# Antibody replacements at a helical surface of an HPt domain

A phenylalanine projecting from a helix toward the antibody's heavy chain marks this site on the target, an HPt domain-containing protein from Flavobacteriales. The binder is an antibody Fv. Nothing here is measured in a laboratory: structures and effects alike come from computational prediction.

Target sequence: MLDPNAPIFEVSEEVRNSILEVYLRDAKQSIGEIEFGTIQKNHEDVRKAAHKLKGASATIGATQMTNICRSMENPLMQNLEMLSELKNTFETLKKEIG

Starting Fv: VH: QVQLQQSGPELVRPGASVKMSCKASGYTFTSYPMHWVKQRPGQALEWIGMIRPSSGETTLNQKFRGKATLNVDKSSNTAYMQLSSLTSEDSAVYYCARYDAFDAYWGQGTTLTVSS VL: DIQMTQSPASLSASVGETVTITCRASENIYNNLTWYQQKQGKSPQLLVYNANYLAEGVPSRFSGSGSGTQFSLKINSLQPEDFGGYFCQHSSSYTYTFGGGTKLEVK

The predicted pose of the binder on its target:
Amino acid sequence: MLDPNAPIFEVSEEVRNSILEVYLRDAKQSIGEIEFGTIQKNHEDVRKAAHKLKGASATIGATQMTNICRSMENPLMQNLEMLSELKNTFETLKKEIG
Amino acid sequence: QVQLQQSGPELVRPGASVKMSCKASGYTFTSYPMHWVKQRPGQALEWIGMIRPSSGETTLNQKFRGKATLNVDKSSNTAYMQLSSLTSEDSAVYYCARYDAFDAYWGQGTTLTVSS
Amino acid sequence: DIQMTQSPASLSASVGETVTITCRASENIYNNLTWYQQKQGKSPQLLVYNANYLAEGVPSRFSGSGSGTQFSLKINSLQPEDFGGYFCQHSSSYTYTFGGGTKLEVK
Repeated sequence: MLDPNAPIFEVSEEVRNSILEVYLRDAKQSIGEIEFGTIQKNHEDVRKAAHKLKGASATIGATQMTNICRSMENPLMQNLEMLSELKNTFETLKKEIG
Repeated sequence: QVQLQQSGPELVRPGASVKMSCKASGYTFTSYPMHWVKQRPGQALEWIGMIRPSSGETTLNQKFRGKATLNVDKSSNTAYMQLSSLTSEDSAVYYCARYDAFDAYWGQGTTLTVSS
Repeated sequence: DIQMTQSPASLSASVGETVTITCRASENIYNNLTWYQQKQGKSPQLLVYNANYLAEGVPSRFSGSGSGTQFSLKINSLQPEDFGGYFCQHSSSYTYTFGGGTKLEVK
């Protein structure tokens, strides 16, 4: 899930773990916003939350998360299938980090 | 930690209205919808509706349109539900809940008794 | 709106038995299904989210499965604390409806 060449692996383990802890907390909130906006068909809310999560995911080298969020910036990809994939990918990433 | 503290029990007459509260703490109140759920004694949970605290936007189960009104006070992190034109069918425990893709947090419930 | 059909409505079992509770959705809800446990007189508690992920602190004897329209909650080797109410709920449309519930009683 994490790109082994991501810059996050160039910092100390302590700093990396702190960054990843913040990422997991903030990602949970962003996914909640994406979920709500998808259900309510509020495309702008989904786009904003997906854009934020895309940037955070790219920063830590979470490539699959980044790709899903990029897709969900598009209203046509703001559906229950993509939401399910996003949530499953996040759970896999949590296991790798934790 | 996330806590939802609901107002105390209510005993009211048929035809009256009641307003109950749910005070949230331990998270950013405006970031999550607040849901309301009804449960009559020995019966299933019934979703009433939800309110988005940031905008006041509400979505109600059609069964509760005209019965329930949802509001928030962002300054006190408190959600409110008003039930109108009360009948014995409204006697139940009412919960507030905050849930999302990964978590669910419930208030302790407010018992409403409508004496006939 | 999406209808949730939960079965059985009532189930009697002994400590040590394995039980399965089911929910069927009227439409494809993918993995957007939640299971709650409710002890008598208490608020519901999160048990399983996104169909098959255990909430924190939930014993591994619980498992959720299914996707699309058919979902199951399995409890292996029942313990005394497992008796109570169980509910499913979907989160895949404008409404967040519950299944009718299952009362799991000691026999």

Numbering is sequential along each chain and follows no antibody scheme. Binder residues are labelled heavy or light, and unlabelled residues, such as that phenylalanine, Phe36, are the target's. Each mutant is built on and compared with the baseline, the best design up to that point.

## The CDR3 loops

The first mutant, light p.Tyr96Leu, replaces a CDR-L3 tyrosine that grazes Phe36 and Ile39. It is predicted to impair binding and is not kept. The complex cannot be modelled reliably, so no contacts explain the result.

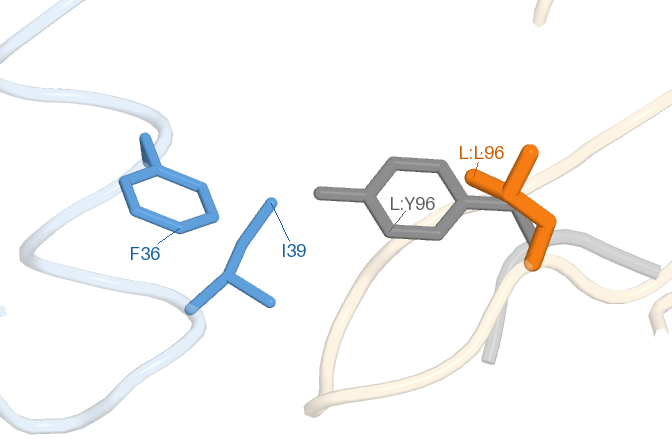
Light p.Tyr96Leu near Phe36 and Ile39, with the old side chain gray, the new one orange and target residues blue. Here and below, any dashes link polar atoms that lie close in one sampled model; the text counts only contacts that most of the models share.

In the same loop, light p.Ser91Pro removes a serine in marginal contact with Glu35 and Ile39. The predicted effect is strongly negative, and the baseline stands. The mutant's placement is uncertain, but proline restricts the backbone and lacks an amide hydrogen, so it may distort the loop.

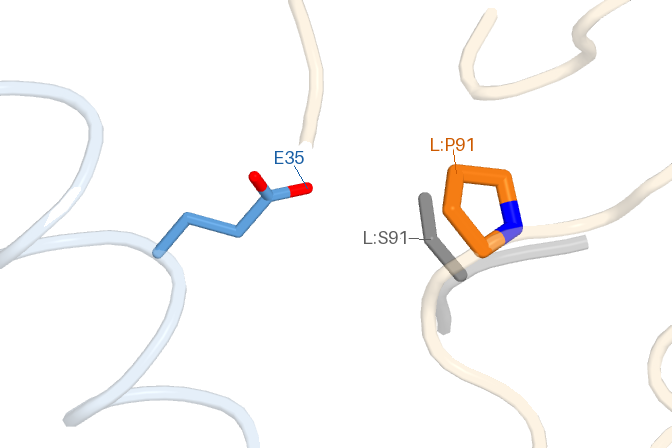
Light p.Ser91Pro beside target Glu35.

Heavy p.Phe102Tyr adds a hydroxyl to the CDR-H3 ring that rests against Lys28, Ile31 and Phe90. This is computed to be highly unfavorable and is discarded. No dependable arrangement emerges, although a plausible cause is that this largely nonpolar patch has no good place for the hydroxyl.

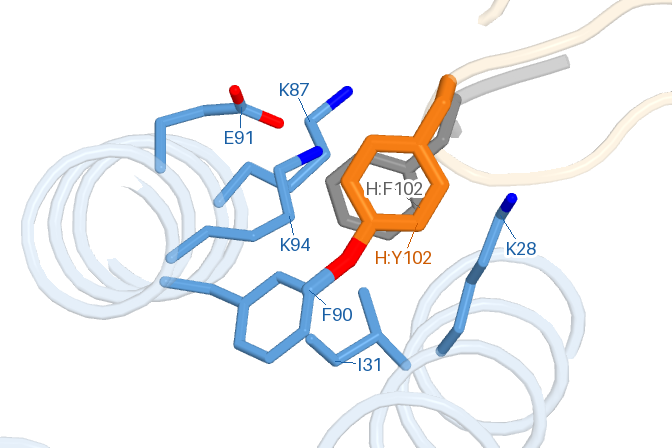
Heavy p.Phe102Tyr among target residues including Lys28, Ile31 and Phe90.

## The Phe36 and Phe90 surfaces

Heavy p.Tyr32Asn + p.Pro33Val alters CDR-H1, where the tyrosine skims Gln29 and the proline lies against Phe36. The predicted effect is neutral, and neither replacement is retained. Asparagine and valine make much the same contacts, and heavy Ser31 gains a backbone hydrogen bond with Gln29. Valine probably substitutes for proline as a small nonpolar surface.

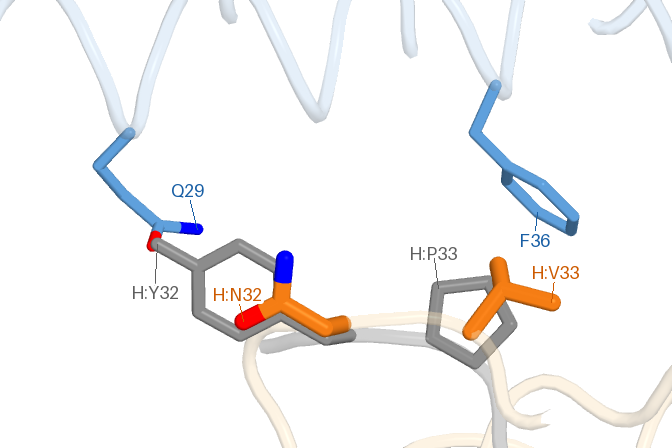
Heavy p.Tyr32Asn + p.Pro33Val with target Gln29 and Phe36.

Heavy p.Phe102Met + light p.Tyr96Phe changes both the ring against Lys28, Ile31 and Phe90 and the tyrosine bordering Phe36 and Ile39. The pair is computed to be unfavorable and is dropped. Methionine keeps Ile31 and Phe90 but leaves Lys28, against which heavy Asp103 now settles, while light Phe96 meets Ile39. A flexible chain may fill the patch less well than a flat ring, though either replacement could be responsible.

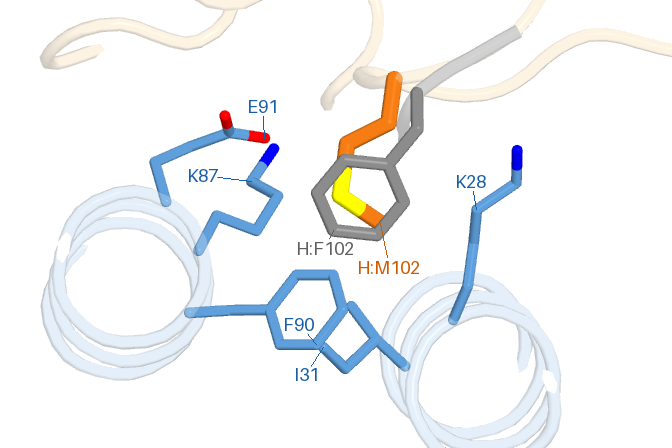
Heavy p.Phe102Met near target Lys28, Ile31 and Phe90.

## Around Ser84, Lys87 and Glu35

Light p.Asn31Thr + p.Ser91Lys replaces a CDR-L1 asparagine hydrogen-bonded to Ser84 and Asn88, along with the serine that scarcely reaches Glu35 and Ile39. The mutant is predicted to improve binding and becomes the baseline. Threonine makes backbone and side-chain hydrogen bonds with Ser84, and lysine forms a salt bridge with Glu35. Heavy Met50 also gains contact with Gln40, and heavy Ala101 with Ile31. The charge pairing may help, but this mutant does not separate the two replacements.

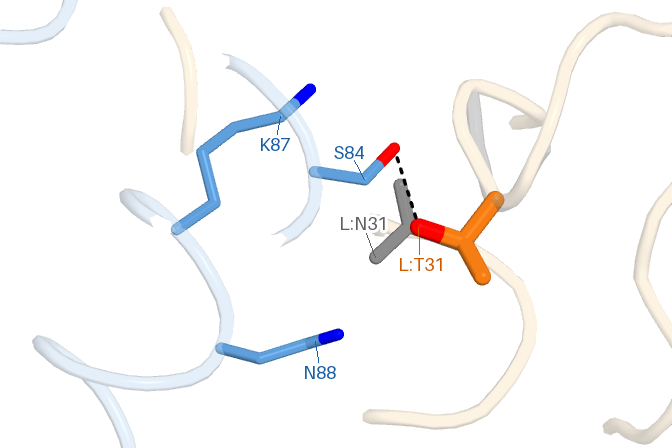
Light p.Asn31Thr with target Ser84, Lys87 and Asn88.

In CDR-L2, light p.Asn50Ile removes an amide that lies along Lys87 and hydrogen-bonds to it. The predicted effect is negative, so asparagine stays. Isoleucine still touches Lys87 but cannot bond to it. New contacts from light Thr31 to Asn88, and from light Asn32 and light His90 to Leu80, do not compensate. The charged lysine probably prefers a polar neighbor.

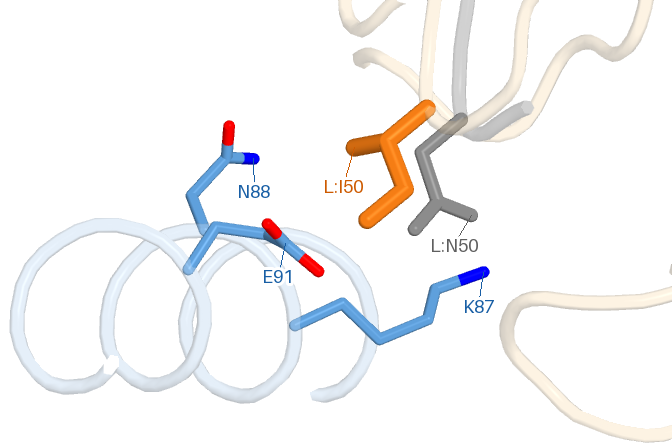
Light p.Asn50Ile facing target Lys87, Asn88 and Glu91.

Heavy p.Ala101Thr + light p.Ser93Tyr enlarges a CDR-H3 alanine touching Ile31 and a CDR-L3 serine grazing Ile39. The combination is computed to be favorable and is carried forward. Threonine hydrogen-bonds to Glu35 and fits against it and Lys87. Tyrosine spreads across Thr38, Ile39, Lys41 and Leu80, bonding to the Leu80 backbone, as light Asn32 now does too. Light Asn50 shifts its hydrogen bond from Lys87 to Asn88, light Lys91 reaches Ile39, and light Ser92 leaves Leu80. Both new residues seem to fill spare room while satisfying polar groups, and their individual shares are unknown.

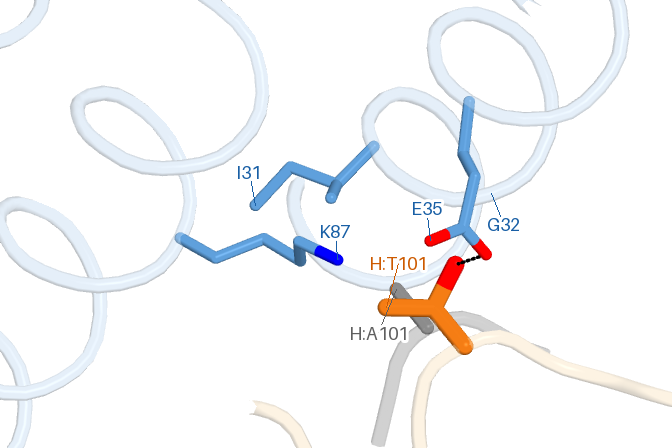
Heavy p.Ala101Thr amid target Ile31, Gly32, Glu35 and Lys87.

## The Phe90 patch and its charged rim

Heavy p.Phe102Glu puts an acid in place of the ring contacting Lys28, Ile31 and Phe90. It is predicted to impair binding and is set aside. Glutamate retains Lys28 and forms a salt bridge with Lys94, but loses Ile31 and Phe90 and approaches the similarly charged Glu91. Heavy Thr101 also loses its bond to Glu35. Repulsion and lost nonpolar contact likely outweigh the new ion pair.

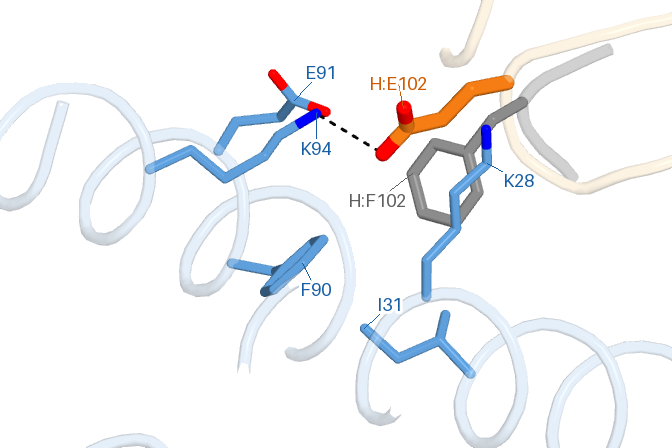
Heavy p.Phe102Glu with target Lys28, Ile31, Phe90, Glu91 and Lys94.

Heavy p.Phe102Glu + light p.Tyr53Asn repeats that replacement and also removes a CDR-L2 tyrosine that bonds to Asn88 and leans on Glu91. The predicted effect is strongly negative, leaving the baseline unchanged. Glutamate sits as before, asparagine touches Glu91 without bonding to Asn88, and heavy Thr101 loses its Glu35 bond and Lys87 contact. The larger penalty than with glutamate alone suggests that the tyrosine's reach matters.

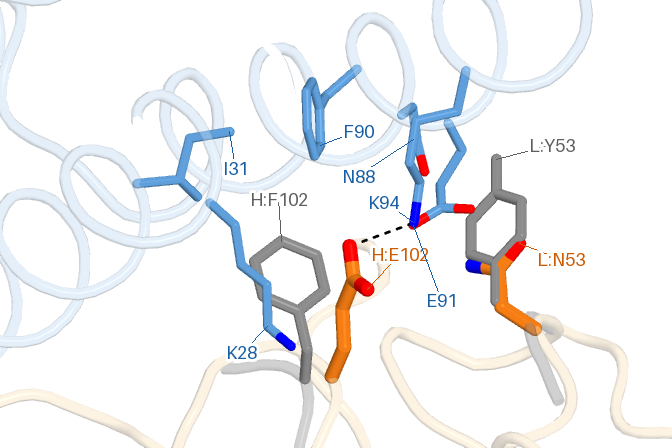
Heavy p.Phe102Glu + light p.Tyr53Asn near target Lys28, Asn88, Phe90, Glu91 and Lys94.

## CDR-H2 and Phe36

Heavy p.Met50Asn shortens a CDR-H2 side chain lying against Phe36 and Gln40. It is predicted to improve binding and enters the baseline. Asparagine keeps only the Phe36 contact, while heavy Tyr32 settles against Gln29. A smaller residue may let the heavy chain seat better, but the contacts offer no clear explanation.

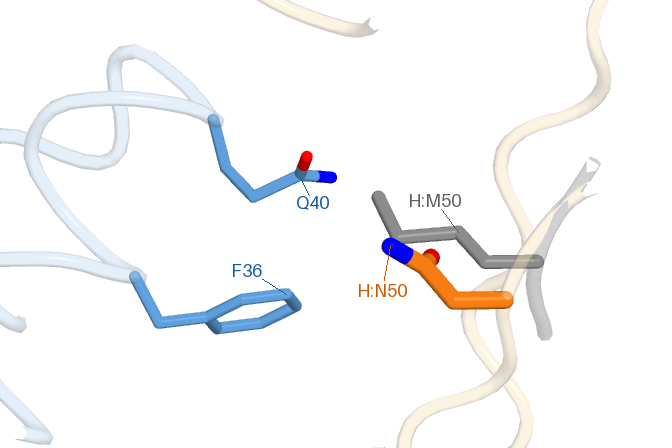
Heavy p.Met50Asn beside target Phe36 and Gln40.

Heavy p.Ser31Thr + p.Arg52Leu replaces a CDR-H1 serine, now only brushing Gln29, and a CDR-H2 arginine paired with Asp45. The mutant is computed to be about neutral and is not adopted. Threonine remains peripheral. Leucine gives up the salt bridge and takes over Phe36 from heavy Asn50, while heavy Glu57 bonds to Gln40. These gains and losses may cancel.

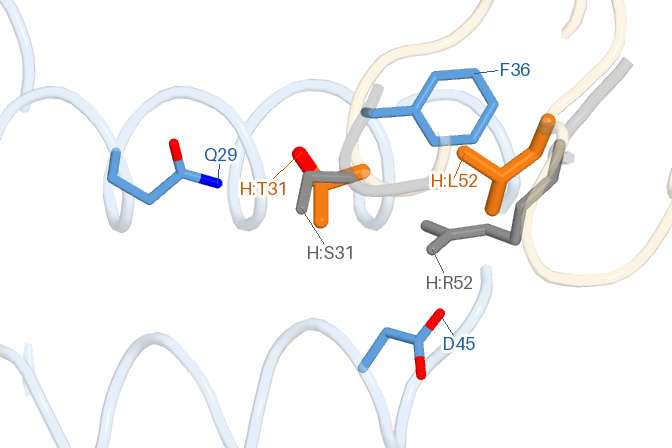
Heavy p.Ser31Thr + p.Arg52Leu with target Gln29, Phe36 and Asp45.

## CDR-L3 and Ile39

Light p.Lys91Ser restores the starting residue where lysine pairs with Glu35 and touches Ile39. Predicted binding is essentially unchanged, and the baseline keeps lysine. Serine still meets Ile39, light His90 gains Leu80, and heavy Tyr32 loses a hydrogen bond to Gln29. The salt bridge appears dispensable here, perhaps because heavy Thr101 now also engages Glu35.

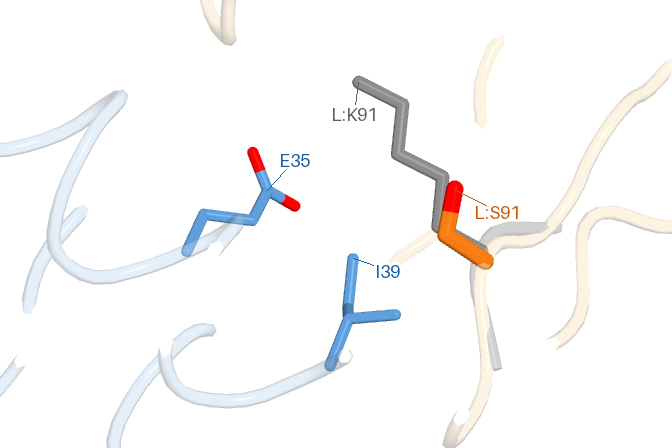
Light p.Lys91Ser next to target Glu35 and Ile39.

Light p.Ser92Ile enlarges the adjacent serine, which has only a glancing contact with Ile39. It is predicted to impair binding severely and is rejected. Isoleucine reaches Leu80 and light Tyr96 meets Phe36, but light Tyr94 loses its bond to the Gln40 backbone, heavy Tyr32 its bond to Gln29, and heavy Thr101 its close fit against Glu35. The branched side chain may displace the loop and disturb the wider interface.

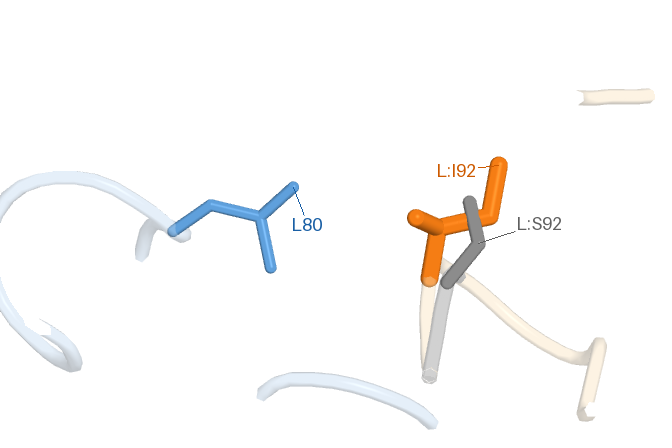
Light p.Ser92Ile alongside target Leu80.

## The CDR1 loops and CDR-H3

Heavy p.Ser31Ile replaces the serine at the fringe of Gln29. The predicted effect is neutral, and serine remains. Isoleucine rests on Gln29 while heavy Tyr32 loses both its packing and its hydrogen bond there, so one neighbor seems simply to stand in for the other.

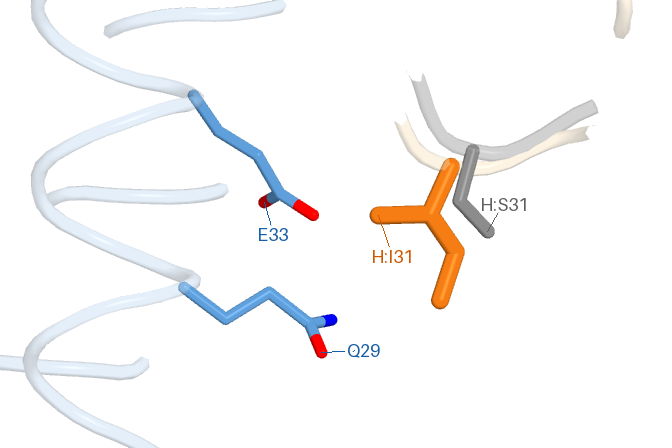
Heavy p.Ser31Ile near target Gln29 and Glu33.

Heavy p.Phe102Leu + light p.Tyr30Thr removes two rings, one against Lys28, Ile31 and Phe90, the other in CDR-L1 against Leu80 and Glu81. This is computed to be highly unfavorable and is not retained. Leucine misses Ile31, and threonine misses Leu80. Also lost are the backbone hydrogen bond between light Thr31 and Ser84 and the bonds from heavy Tyr32 to Gln29 and light Tyr49 to Lys94. Reduced nonpolar coverage is a likely cause, though it cannot be assigned to one position.

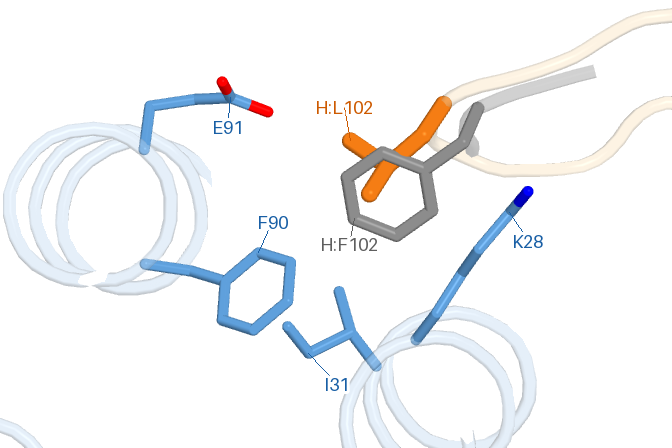
Heavy p.Phe102Leu with target Lys28, Ile31, Phe90 and Glu91.

## The whole interface

The best design combines heavy p.Met50Asn + p.Ala101Thr with light p.Asn31Thr + p.Ser91Lys + p.Ser93Tyr. Together these are predicted to improve binding greatly over the starting Fv, and the interface is modelled with confidence.

Final Fv: VH: QVQLQQSGPELVRPGASVKMSCKASGYTFTSYPMHWVKQRPGQALEWIGNIRPSSGETTLNQKFRGKATLNVDKSSNTAYMQLSSLTSEDSAVYYCARYDTFDAYWGQGTTLTVSS VL: DIQMTQSPASLSASVGETVTITCRASENIYTNLTWYQQKQGKSPQLLVYNANYLAEGVPSRFSGSGSGTQFSLKINSLQPEDFGGYFCQHKSYYTYTFGGGTKLEVK

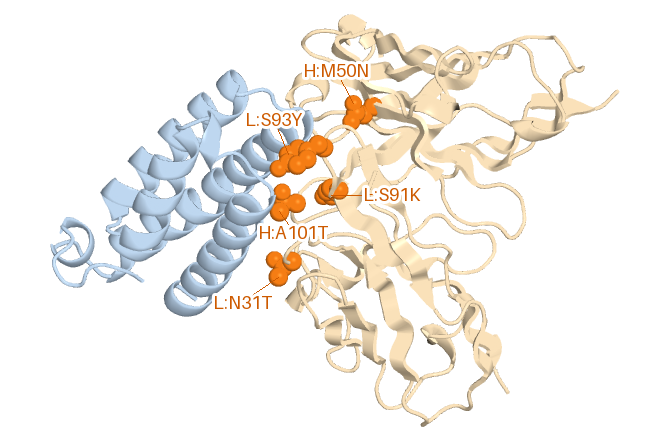
The final complex, with the target pale blue, the binder pale orange and side chains that differ from the start as orange spheres.

The predictions favor a binder that lays aromatic rings on the target's nonpolar patches and meets the surrounding polar residues with hydrogen bonds. Phenylalanine is preferred at heavy 102, against Ile31 and Phe90. Tyrosines suit light 30 and light 93 around Leu80, light 53 at Asn88 and Glu91, and light 96 beside Ile39. Compact polar residues fill the intervals: threonine at heavy 101 for Glu35 and at light 31 for Ser84, and asparagine at light 50 beside Lys87 and at heavy 50 beside Phe36. Support for light 30, light 31, light 93 and heavy 101 comes only from paired replacements.

Individual salt bridges appear less important, since those from light 91 and heavy 52 can each be lost with little predicted change in the settings tested. Heavy 31 is also tolerant. The predictions argue against a hydroxyl or an acid at heavy 102, and probably against aliphatic substitutes there. They also disfavor proline at light 91, isoleucine at light 50 or light 92, and leucine at light 96. On this surface, a new contact is expected to help only if the surrounding fit is preserved.